Target, a DUF7662 domain-containing protein from Streptosporangiales: MVRREQYERLERHLRSDGRQRIEMTFAEVSAVIGAALPRSAFDYQAWWATDSKHTQAVWLNAGFQARPNLTAQRATFTKTADG

Starting binder, an antibody Fv: VH: EVQLVESGGGLVQPGGSLRLSCAASGFELSKAFINWVRQAPGKGLEWVGEIEPEAQGSTTHYAESVKGRFTISRDDSKNSLYLQMNSLKTEDTAVYYCARHPQDVDDEDQGDDMGQPWGQGTTVTVSS VL: DIVMTQTPLSLSVTPGQPASISCKSSQSLYDDYSPDPLNWVLQKPGQSPQRLIYEVSKRDSGVPDRFSGSGSGTDFTLKISRVEAEDVGVYYCMQHMEYYTFGQGTKLEIK

Folding the sequences together gives this model.
Amino acid sequence: MVRREQYERLERHLRSDGRQRIEMTFAEVSAVIGAALPRSAFDYQAWWATDSKHTQAVWLNAGFQARPNLTAQRATFTKTADG
Amino acid sequence: EVQLVESGGGLVQPGGSLRLSCAASGFELSKAFINWVRQAPGKGLEWVGEIEPEAQGSTTHYAESVKGRFTISRDDSKNSLYLQMNSLKTEDTAVYYCARHPQDVDDEDQGDDMGQPWGQGTTVTVSS
Amino acid sequence: DIVMTQTPLSLSVTPGQPASISCKSSQSLYDDYSPDPLNWVLQKPGQSPQRLIYEVSKRDSGVPDRFSGSGSGTDFTLKISRVEAEDVGVYYCMQHMEYYTFGQGTKLEIK
């Protein structure tokens, strides 16, 4: 099970990048987190299309929305517009 | 046109060895969780083992009943998976299937539209 | 290991009547998202198993809408609103959260 502090490594990675659109493979996401991703991340769109109540949703805290390509095993993080 | 096709089954004596093959088309095995499942005559479905995607290190896992005797491997150049079965027992007599996880389509929560997650199976008979 | 328990193990139904099969997991299948990784599989006499339902409630292509799946967490149900002769066979639930685990199967027969 991936812990909250491991997901927070991804949050910091996204905050420090500076780009509006960041594409990462699932392997790269896992490397930043320092843990294997859950099987659900590979199987379900809903794992990535989540809200701030879920432990994995740190990209929202960094101001990004995530969209996976499950076939290509890539995630695209897109900076959300200012409200 | 996603397919999984099992082959290599046959008759073998107890203590013998056999290698099953699972050929995939329409998707990359190296990107999938692939499992072997078996069904003994007149019995239910039983999990045998799994290989994880390359992104997860291609790690293999096995049921206790086969651990140490069976080995899963994958040949990415042939998009094929193998189940090497050693020290076979009569209890290993079964139809063997390779199976993929359901996976949502890449666009939204549309669910899995790749068809059945396994093929027709290949029969292994372990008998004197 | 996640144990899947089906009830009943055998079911005899008059054609046109409903049927219901329960599947209970020893651990919650809930992840922090929906749906749960729970499938229903049918094996008709003399045939290979075929998946009917995945993600608890999503029917595979060609599966009639008289089949419906529901549930979450530890408790799951497959319902057939009007049983037909072609529905005979053995029904399995299975989970794929942690490897695969199958229920014992429920044999459906026509009375």
């Amino acid at each position: 099970m991936v812990r909250r502090e491991q997901y927070e490594r991804l949050e910091r990675h996204l905050r420090s990048d500076g780009r509006q659109r960041i594409e990462m493979t699932f392997a790269e996401v896992s490397a930043v987190i320092g843990a294997a991703l859950p099987r659900s991340a590979f199987d379900y769109q809903a794992w990535w299309a989540t809200d701030s109540k879920h432990t994995q949703a740190v990209w929202l805290n960094a101001g990004f929305q995530a969209r996976p390509n499950l076939t290509a095993q890539r995630a695209t993080f897109t900076k959300t517009a200012d409200g | 046109e996603v397919q999984l096709v099992e082959s290599g089954g046959g008759l073998v004596q107890p203590g013998g060895s056999l290698r099953l093959s699972c050929a995939a088309s329409g998707f990359e095995l190296s990107k999938a969780f692939i499992n072997w499942v078996r069904q003994a005559p007149g019995k239910g479905l039983e999990w045998v083992g799994e290989i994880e995607p390359e992104a997860q290190g291609s790690t293999t896992h096995y049921a206790e009943s086969v651990k140490g005797r069976f080995t899963i491997s994958r040949d990415d150049s042939k998009n094929s998976l193998y189940l090497q079965m050693n020290s076979l027992k009569t209890e290993d007599t079964a139809v063997y299937y390779c199976a993929r996880h359901p996976q949502d389509v890449d666009d939204e929560d549309q669910g899995d539209d790749m068809g059945q997650p396994w093929g027709q199976g290949t029969t292994v008979t372990v008998s004197s | 290991d996640i144990v899947m328990t089906q009830t009943p193990l055998s079911l005899s139904v008059t054609p046109g009547q409903p049927a219901s099969i329960s599947c209970k997991s020893s651990q919650s299948l809930y992840d922090d998202y929906s749906p749960d990784p729970l499938n229903w599989v049918l094996q008709k006499p003399g045939q290979s198993p075929q998946r009917l339902i995945y993600e608890v409630s999503k029917r595979d292509s060609g599966v009639p809408d008289r089949f419906s799946g529901s549930g979450s967490g530890t408790d799951f149900t497959l319902k057939i609103s009007r049983v037909e002769a072609e529905d005979v066979g053995v029904y399995y639930c299975m989970q794929h959260m942690e490897y695969y685990t199958f229920g014992q199967g429920t044999k459906l027969e026509i009375k």

Numbering is sequential along each chain. Binder residues carry the label VH or VL, and unlabelled residues belong to the target. All structures and binding outcomes here come from computer prediction, not measurement.

The site centres on two stretches of the target, L37 to W47 and N69 to Q73. At the start, VH E50 and VH E52 form salt bridges with R39, while several VH side chains surround F42. The third VH loop reaches from D43 to T71, and VL meets S40, Y44, W47 and H54. Each round makes one or two swaps in the parent, the best design so far.

## Round 1: VH H101R and VH Q103R

Is this pair an upgrade?

Result: Yes, a predicted upgrade. At VH 101, arginine turns histidine's hydrogen bond with D43 into a salt bridge, though it lies near the positive R39. At VH 103, arginine gives up a hydrogen bond to the F42 backbone, keeps touching L70, and adds contact with D43 and a hydrogen bond to T71. VL Y99 also settles against R39. Positive charge beside the acidic D43 plausibly helps, but neither swap is tested alone. Both carry forward.

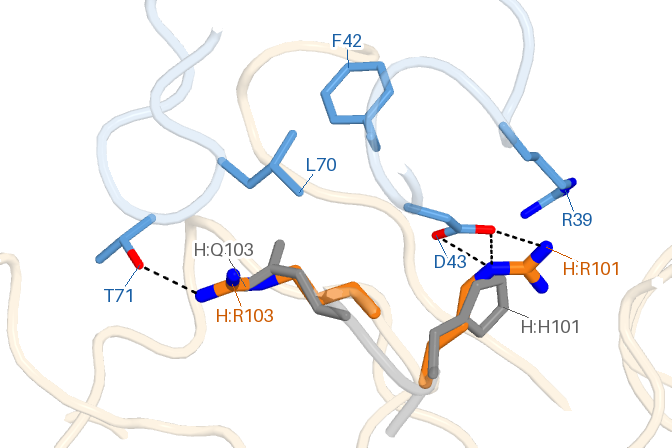
VH H101R and VH Q103R, old side chains gray and new ones orange, with target R39, F42, D43, L70 and T71 in blue. Throughout, dashed lines are the polar contacts of just the one model drawn; the text follows the consensus of the predictions, so the two can differ.

## Round 2: VH F33Y and VL Y99E

What's the binding verdict on these swaps?

Result: Unfavorable, with much weaker predicted binding. In the parent, VH F33 rests against R39 and F42, and VL Y99 against R39. The variant has no reliable pose, so its contacts are unknown. Altering the rings around R39 may cost more than a new negative charge offers. The parent stays.

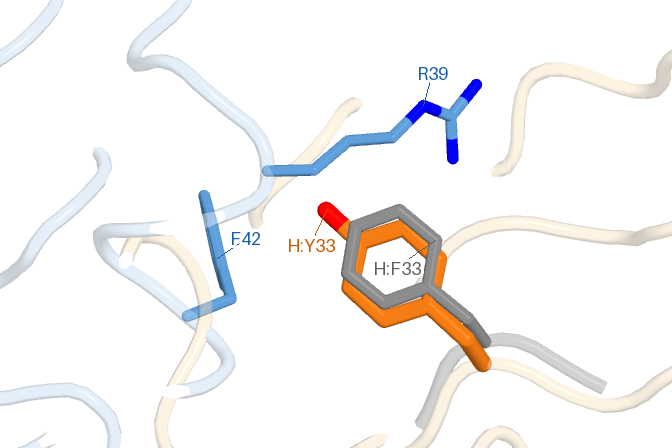
VH F33Y, laid onto the parent's pose, with target R39 and F42.

## Round 3: VH F33V and VL Y33V

Do these swaps reduce the binder's hold on the target?

Result: Yes, the predicted hold is greatly reduced. The parent's rings cover R39 and F42 from VH, and W47, H54 and Q56 from VL. Valine is probably too short to replace them, although the variant cannot be placed with confidence. Neither swap is kept.

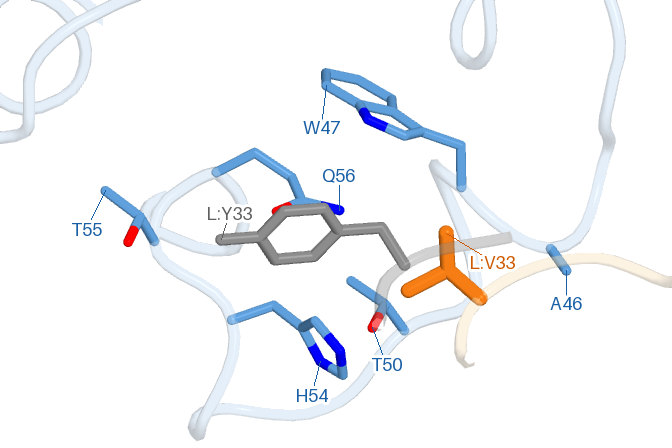
VL Y33V with target A46, W47, T50, H54, T55 and Q56.

## Round 4: VL E55I

Does this swap impair binding?

Result: Yes, modelled binding is impaired. Glutamate and isoleucine both only graze Y44, so the contacts do not explain the loss. VL E55 stays.

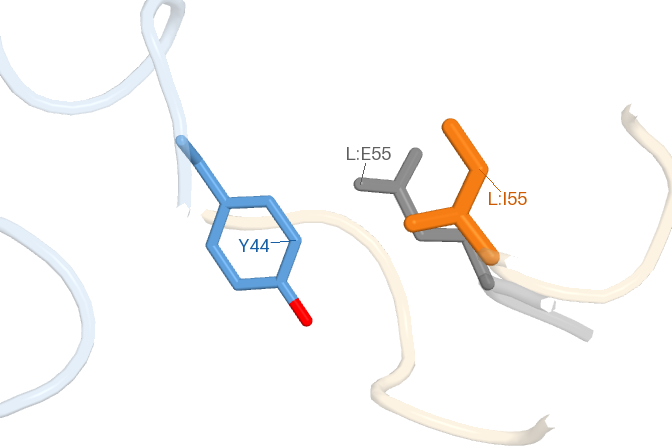
VL E55I with target Y44.

## Round 5: VL S34G

Does this variant lose or gain affinity relative to the parent?

Result: It gains predicted affinity. Serine sits against Y44, whereas glycine hardly reaches it. Less contact does not itself explain a gain, but glycine may let the loop adopt a more comfortable shape. The swap joins the parent.

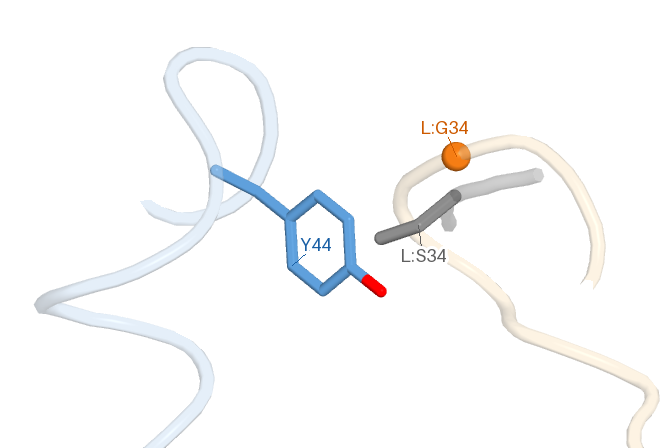
VL S34G with target Y44, the old binder laid onto the new pose.

## Round 6: VH D104S

What is the expected effect on binding?

Result: It is expected to diminish binding sharply. Serine keeps the backbone-to-backbone hydrogen bond with D43 and the contact with Y44, but loses aspartate's packing against Q45 and its hydrogen bond to that residue's backbone. Nearby, VH D106 picks up packing with Q45 but lets go of N69 and its hydrogen bonds to T71. A new salt bridge from VH E108 to R67 does not compensate. VH D104 seems to hold the loop in position, and it stays.

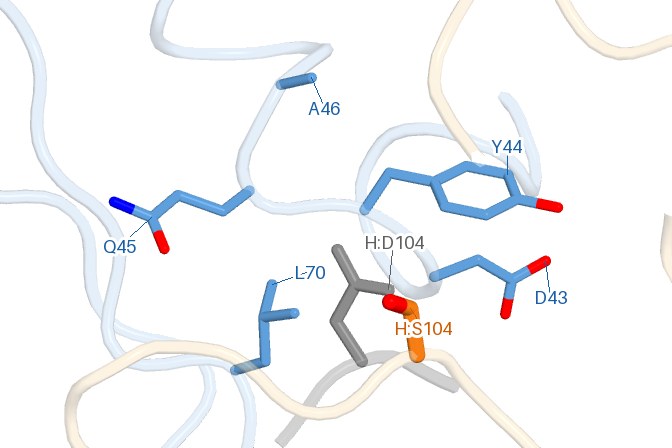
VH D104S with target D43, Y44, Q45, A46 and L70.

## Round 7: VH Q56R and VH D106G

Is this combination an upgrade?

Result: No, a large predicted downgrade. VH Q56 hydrogen-bonds to the L37 backbone and leans on F42, while VH D106 hydrogen-bonds to Q45, T71 and the backbone of L70 and T71. No dependable pose emerges for the variant. Glycine cannot supply those side-chain bonds, and arginine may be unwelcome near R39, so either could be responsible. Both are dropped.

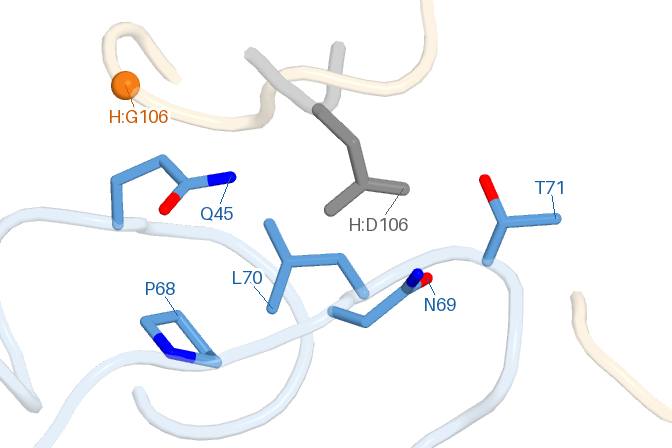
VH D106G, laid onto the parent's pose, with target Q45 and P68 to T71.

## Round 8: VH V105L and VL D32E

What's the verdict on these two longer side chains?

Result: Favorable, with stronger predicted binding. VH 105 goes from brushing Q45 to hydrogen-bonding with it through the binder's backbone. VL 32 goes from a faint touch on H54 to a hydrogen bond, perhaps because glutamate reaches one carbon farther. VH D112 loses a hydrogen bond to T71. The credit cannot be divided, and both swaps carry forward.

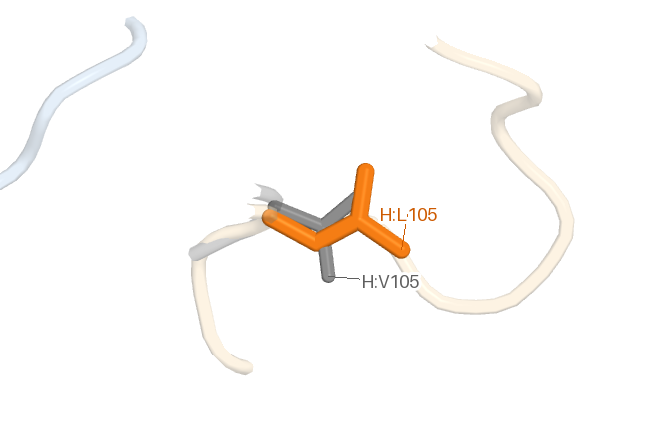
VH V105L, with no target residue close enough to be drawn.

## Round 9: VH R101G and VL Y99V

Does this pair loosen the binder's hold?

Result: Yes, the modelled hold is far weaker. The swaps remove the arginine that pairs with D43 and the ring that lies against R39. The variant's placement is uncertain, but those losses probably outweigh any relief of repulsion between VH R101 and R39. The parent is unchanged.

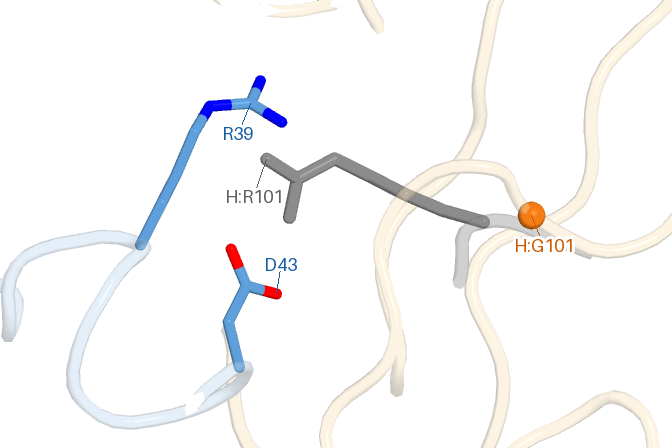
VH R101G, laid onto the parent's pose, with target R39 and D43.

## Round 10: VH F33W and VL E32N

Do these swaps impair binding?

Result: Yes, predicted binding is badly impaired. Tryptophan still meets R39 and F42, but VH P53 loses contact with F42 and VL Y99 with R39, suggesting that the larger ring crowds its neighbours. The shorter asparagine at VL 32 loses the hydrogen bond to H54 and finds no steady partner. Neither swap is kept.

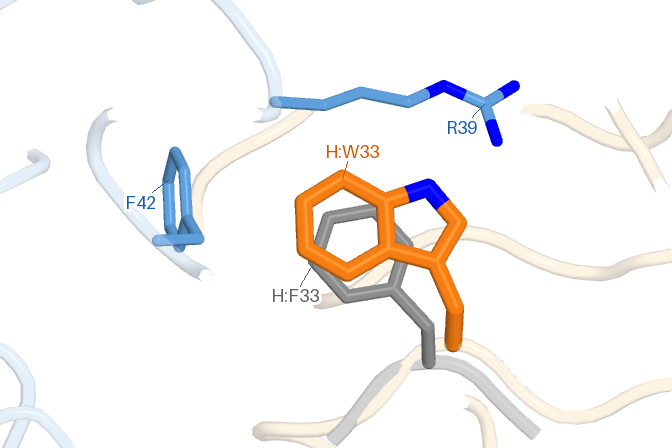
VH F33W with target R39 and F42.

## Round 11: VH Q56W

Is affinity lost or gained with this swap?

Result: Much predicted affinity is lost. Glutamine both hydrogen-bonds to the L37 backbone and lies against F42. The tryptophan variant yields no trustworthy pose, but a slim polar side chain plausibly fits here better than a bulky ring. VH Q56 stays.

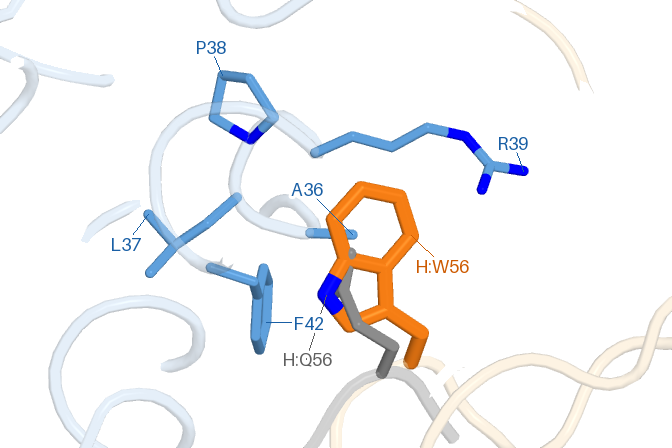
VH Q56W with target A36, L37, P38, R39 and F42.

## Round 12: VH D104H and VH D106F

What effect should these swaps have on binding?

Result: They are expected to diminish it greatly. The two aspartates make hydrogen bonds spanning Q45, L70 and T71, several to the target's backbone. Small carboxylates suit backbone NH groups, and rings probably cannot reproduce that fit, though the new contacts are unresolved. The parent stands.

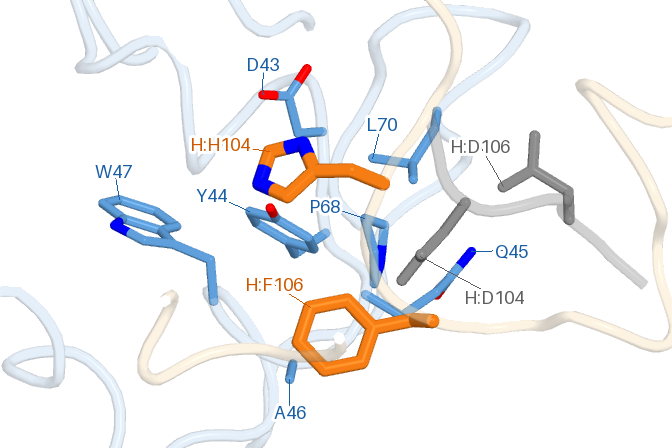
VH D104H and VH D106F, laid onto the parent's pose, with target D43 to W47, P68 and L70.

## Round 13: VH K31D and VH D106G

Do these swaps make an upgrade?

Result: No, a steep predicted downgrade, with no convincing pose. In the parent, VH K31 lies along A72 and Q73, and its backbone hydrogen-bonds to Q73. This variant reverses its charge and again removes the VH D106 side chain that bonds to Q45, L70 and T71. Sharing VH D106G with round 7 makes that swap a suspect without isolating it. Both are dropped.

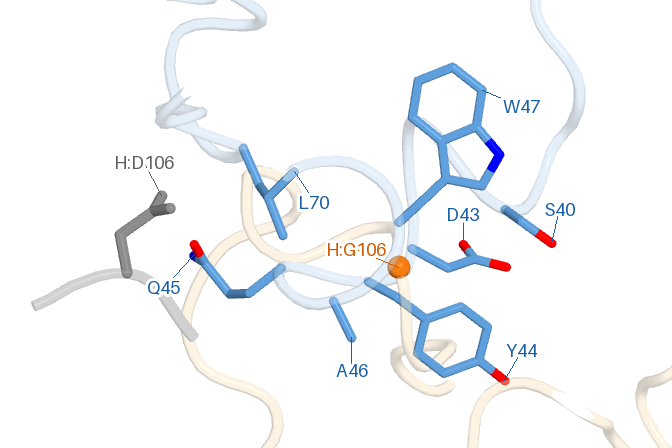
VH D106G, laid onto the parent's pose, with target S40, D43 to W47 and L70.

## Round 14: VH K31R and VH E108Y

What's the binding verdict here?

Result: Unfavorable, with far weaker computed binding. Arginine preserves the positive charge beside A72 and Q73, while tyrosine replaces a glutamate that hydrogen-bonds to N69. The variant cannot be positioned reliably, so contacts cannot show which change matters. The parent stays.

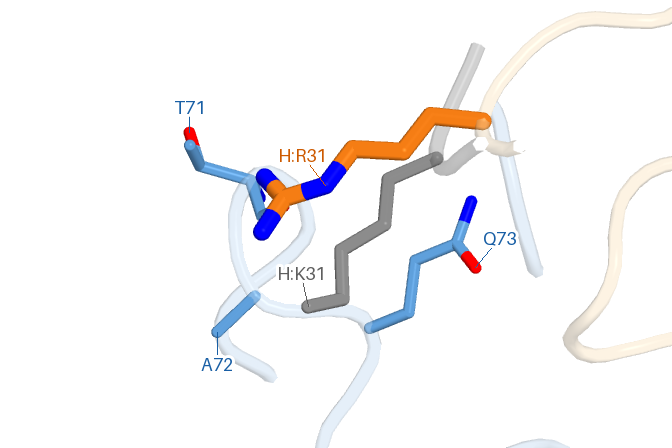
VH K31R with target T71, A72 and Q73.

## Round 15: VH K31H and VH R103M

Does this combination reduce the hold on the target?

Result: Yes, the predicted hold drops sharply. Histidine keeps lysine's contacts with A72 and Q73 and adds a hydrogen bond to the T71 backbone. Methionine loses arginine's hydrogen bond to T71 and only skims F42, D43, L70 and T71. VH D104 also loses its packing against D43 and Q45 and its bond to the Q45 backbone. This points toward VH R103M, although it is not tested alone. Neither swap is kept.

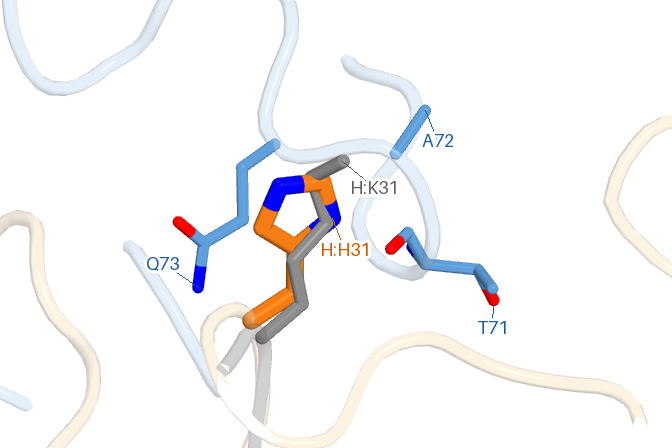
VH K31H with target T71, A72 and Q73.

## Round 16: VH K31L and VH D104S

Is binding impaired by this pair?

Result: Yes, modelled binding is severely impaired. Leucine keeps the Q73 contacts but loses A72. Serine retains only the backbone bond with D43, giving up Y44 and Q45. VH R103 no longer rests against D43 or L70, and VH L105 loses its bond to Q45. As in round 6, removing this aspartate appears to unsettle the loop. The parent stands.

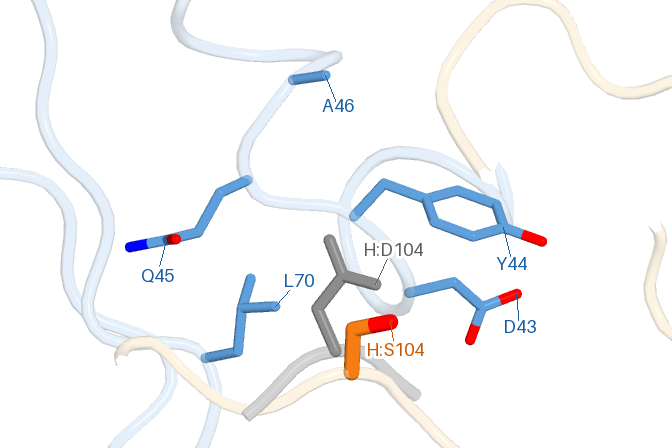
VH D104S with target D43, Y44, Q45, A46 and L70.

## The best design

The round 8 design is the best overall, with far better predicted binding than the start. It carries VH H101R, VH Q103R, VH V105L, VL D32E and VL S34G.

Its sequence: VH: EVQLVESGGGLVQPGGSLRLSCAASGFELSKAFINWVRQAPGKGLEWVGEIEPEAQGSTTHYAESVKGRFTISRDDSKNSLYLQMNSLKTEDTAVYYCARRPRDLDDEDQGDDMGQPWGQGTTVTVSS VL: DIVMTQTPLSLSVTPGQPASISCKSSQSLYDEYGPDPLNWVLQKPGQSPQRLIYEVSKRDSGVPDRFSGSGSGTDFTLKISRVEAEDVGVYYCMQHMEYYTFGQGTKLEIK

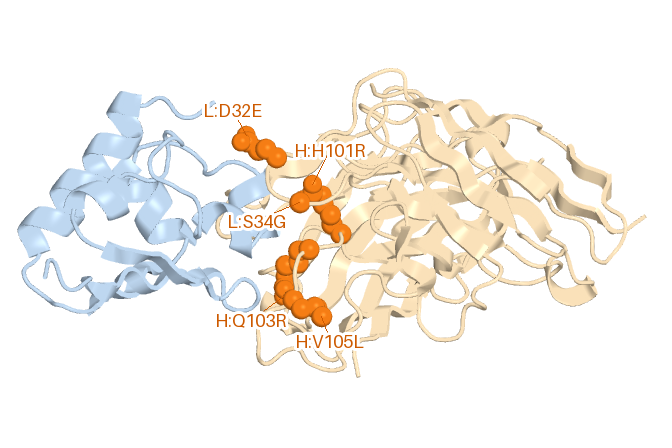
The whole final complex, target pale blue and binder pale orange, with side chains that differ from the start as orange spheres.

## What this target wants

The predictions favor a third VH loop rich in charged, hydrogen-bonding side chains: arginines at VH 101 and VH 103 for D43 and T71, and aspartates at VH 104 and VH 106 for Q45, L70 and T71. Of these, only VH D104 is supported by a single swap.

Around R39 and F42, the favored design has phenylalanine at VH 33, tyrosine at VL 99 and glutamine at VH 56, plus the salt bridges from VH E50 and VH E52, which are never varied. At the edges it has VH K31 against Q73, VH E108 reaching N69, VL E32 reaching H54, VL Y33 against Y44 and W47, and glycine at VL 34.

The predictions argue against serine at VH 104, tryptophan at VH 56 and isoleucine at VL 55. Less directly, the paired swaps warn against resizing the contacting aromatic rings or stripping charged side chains from the third VH loop.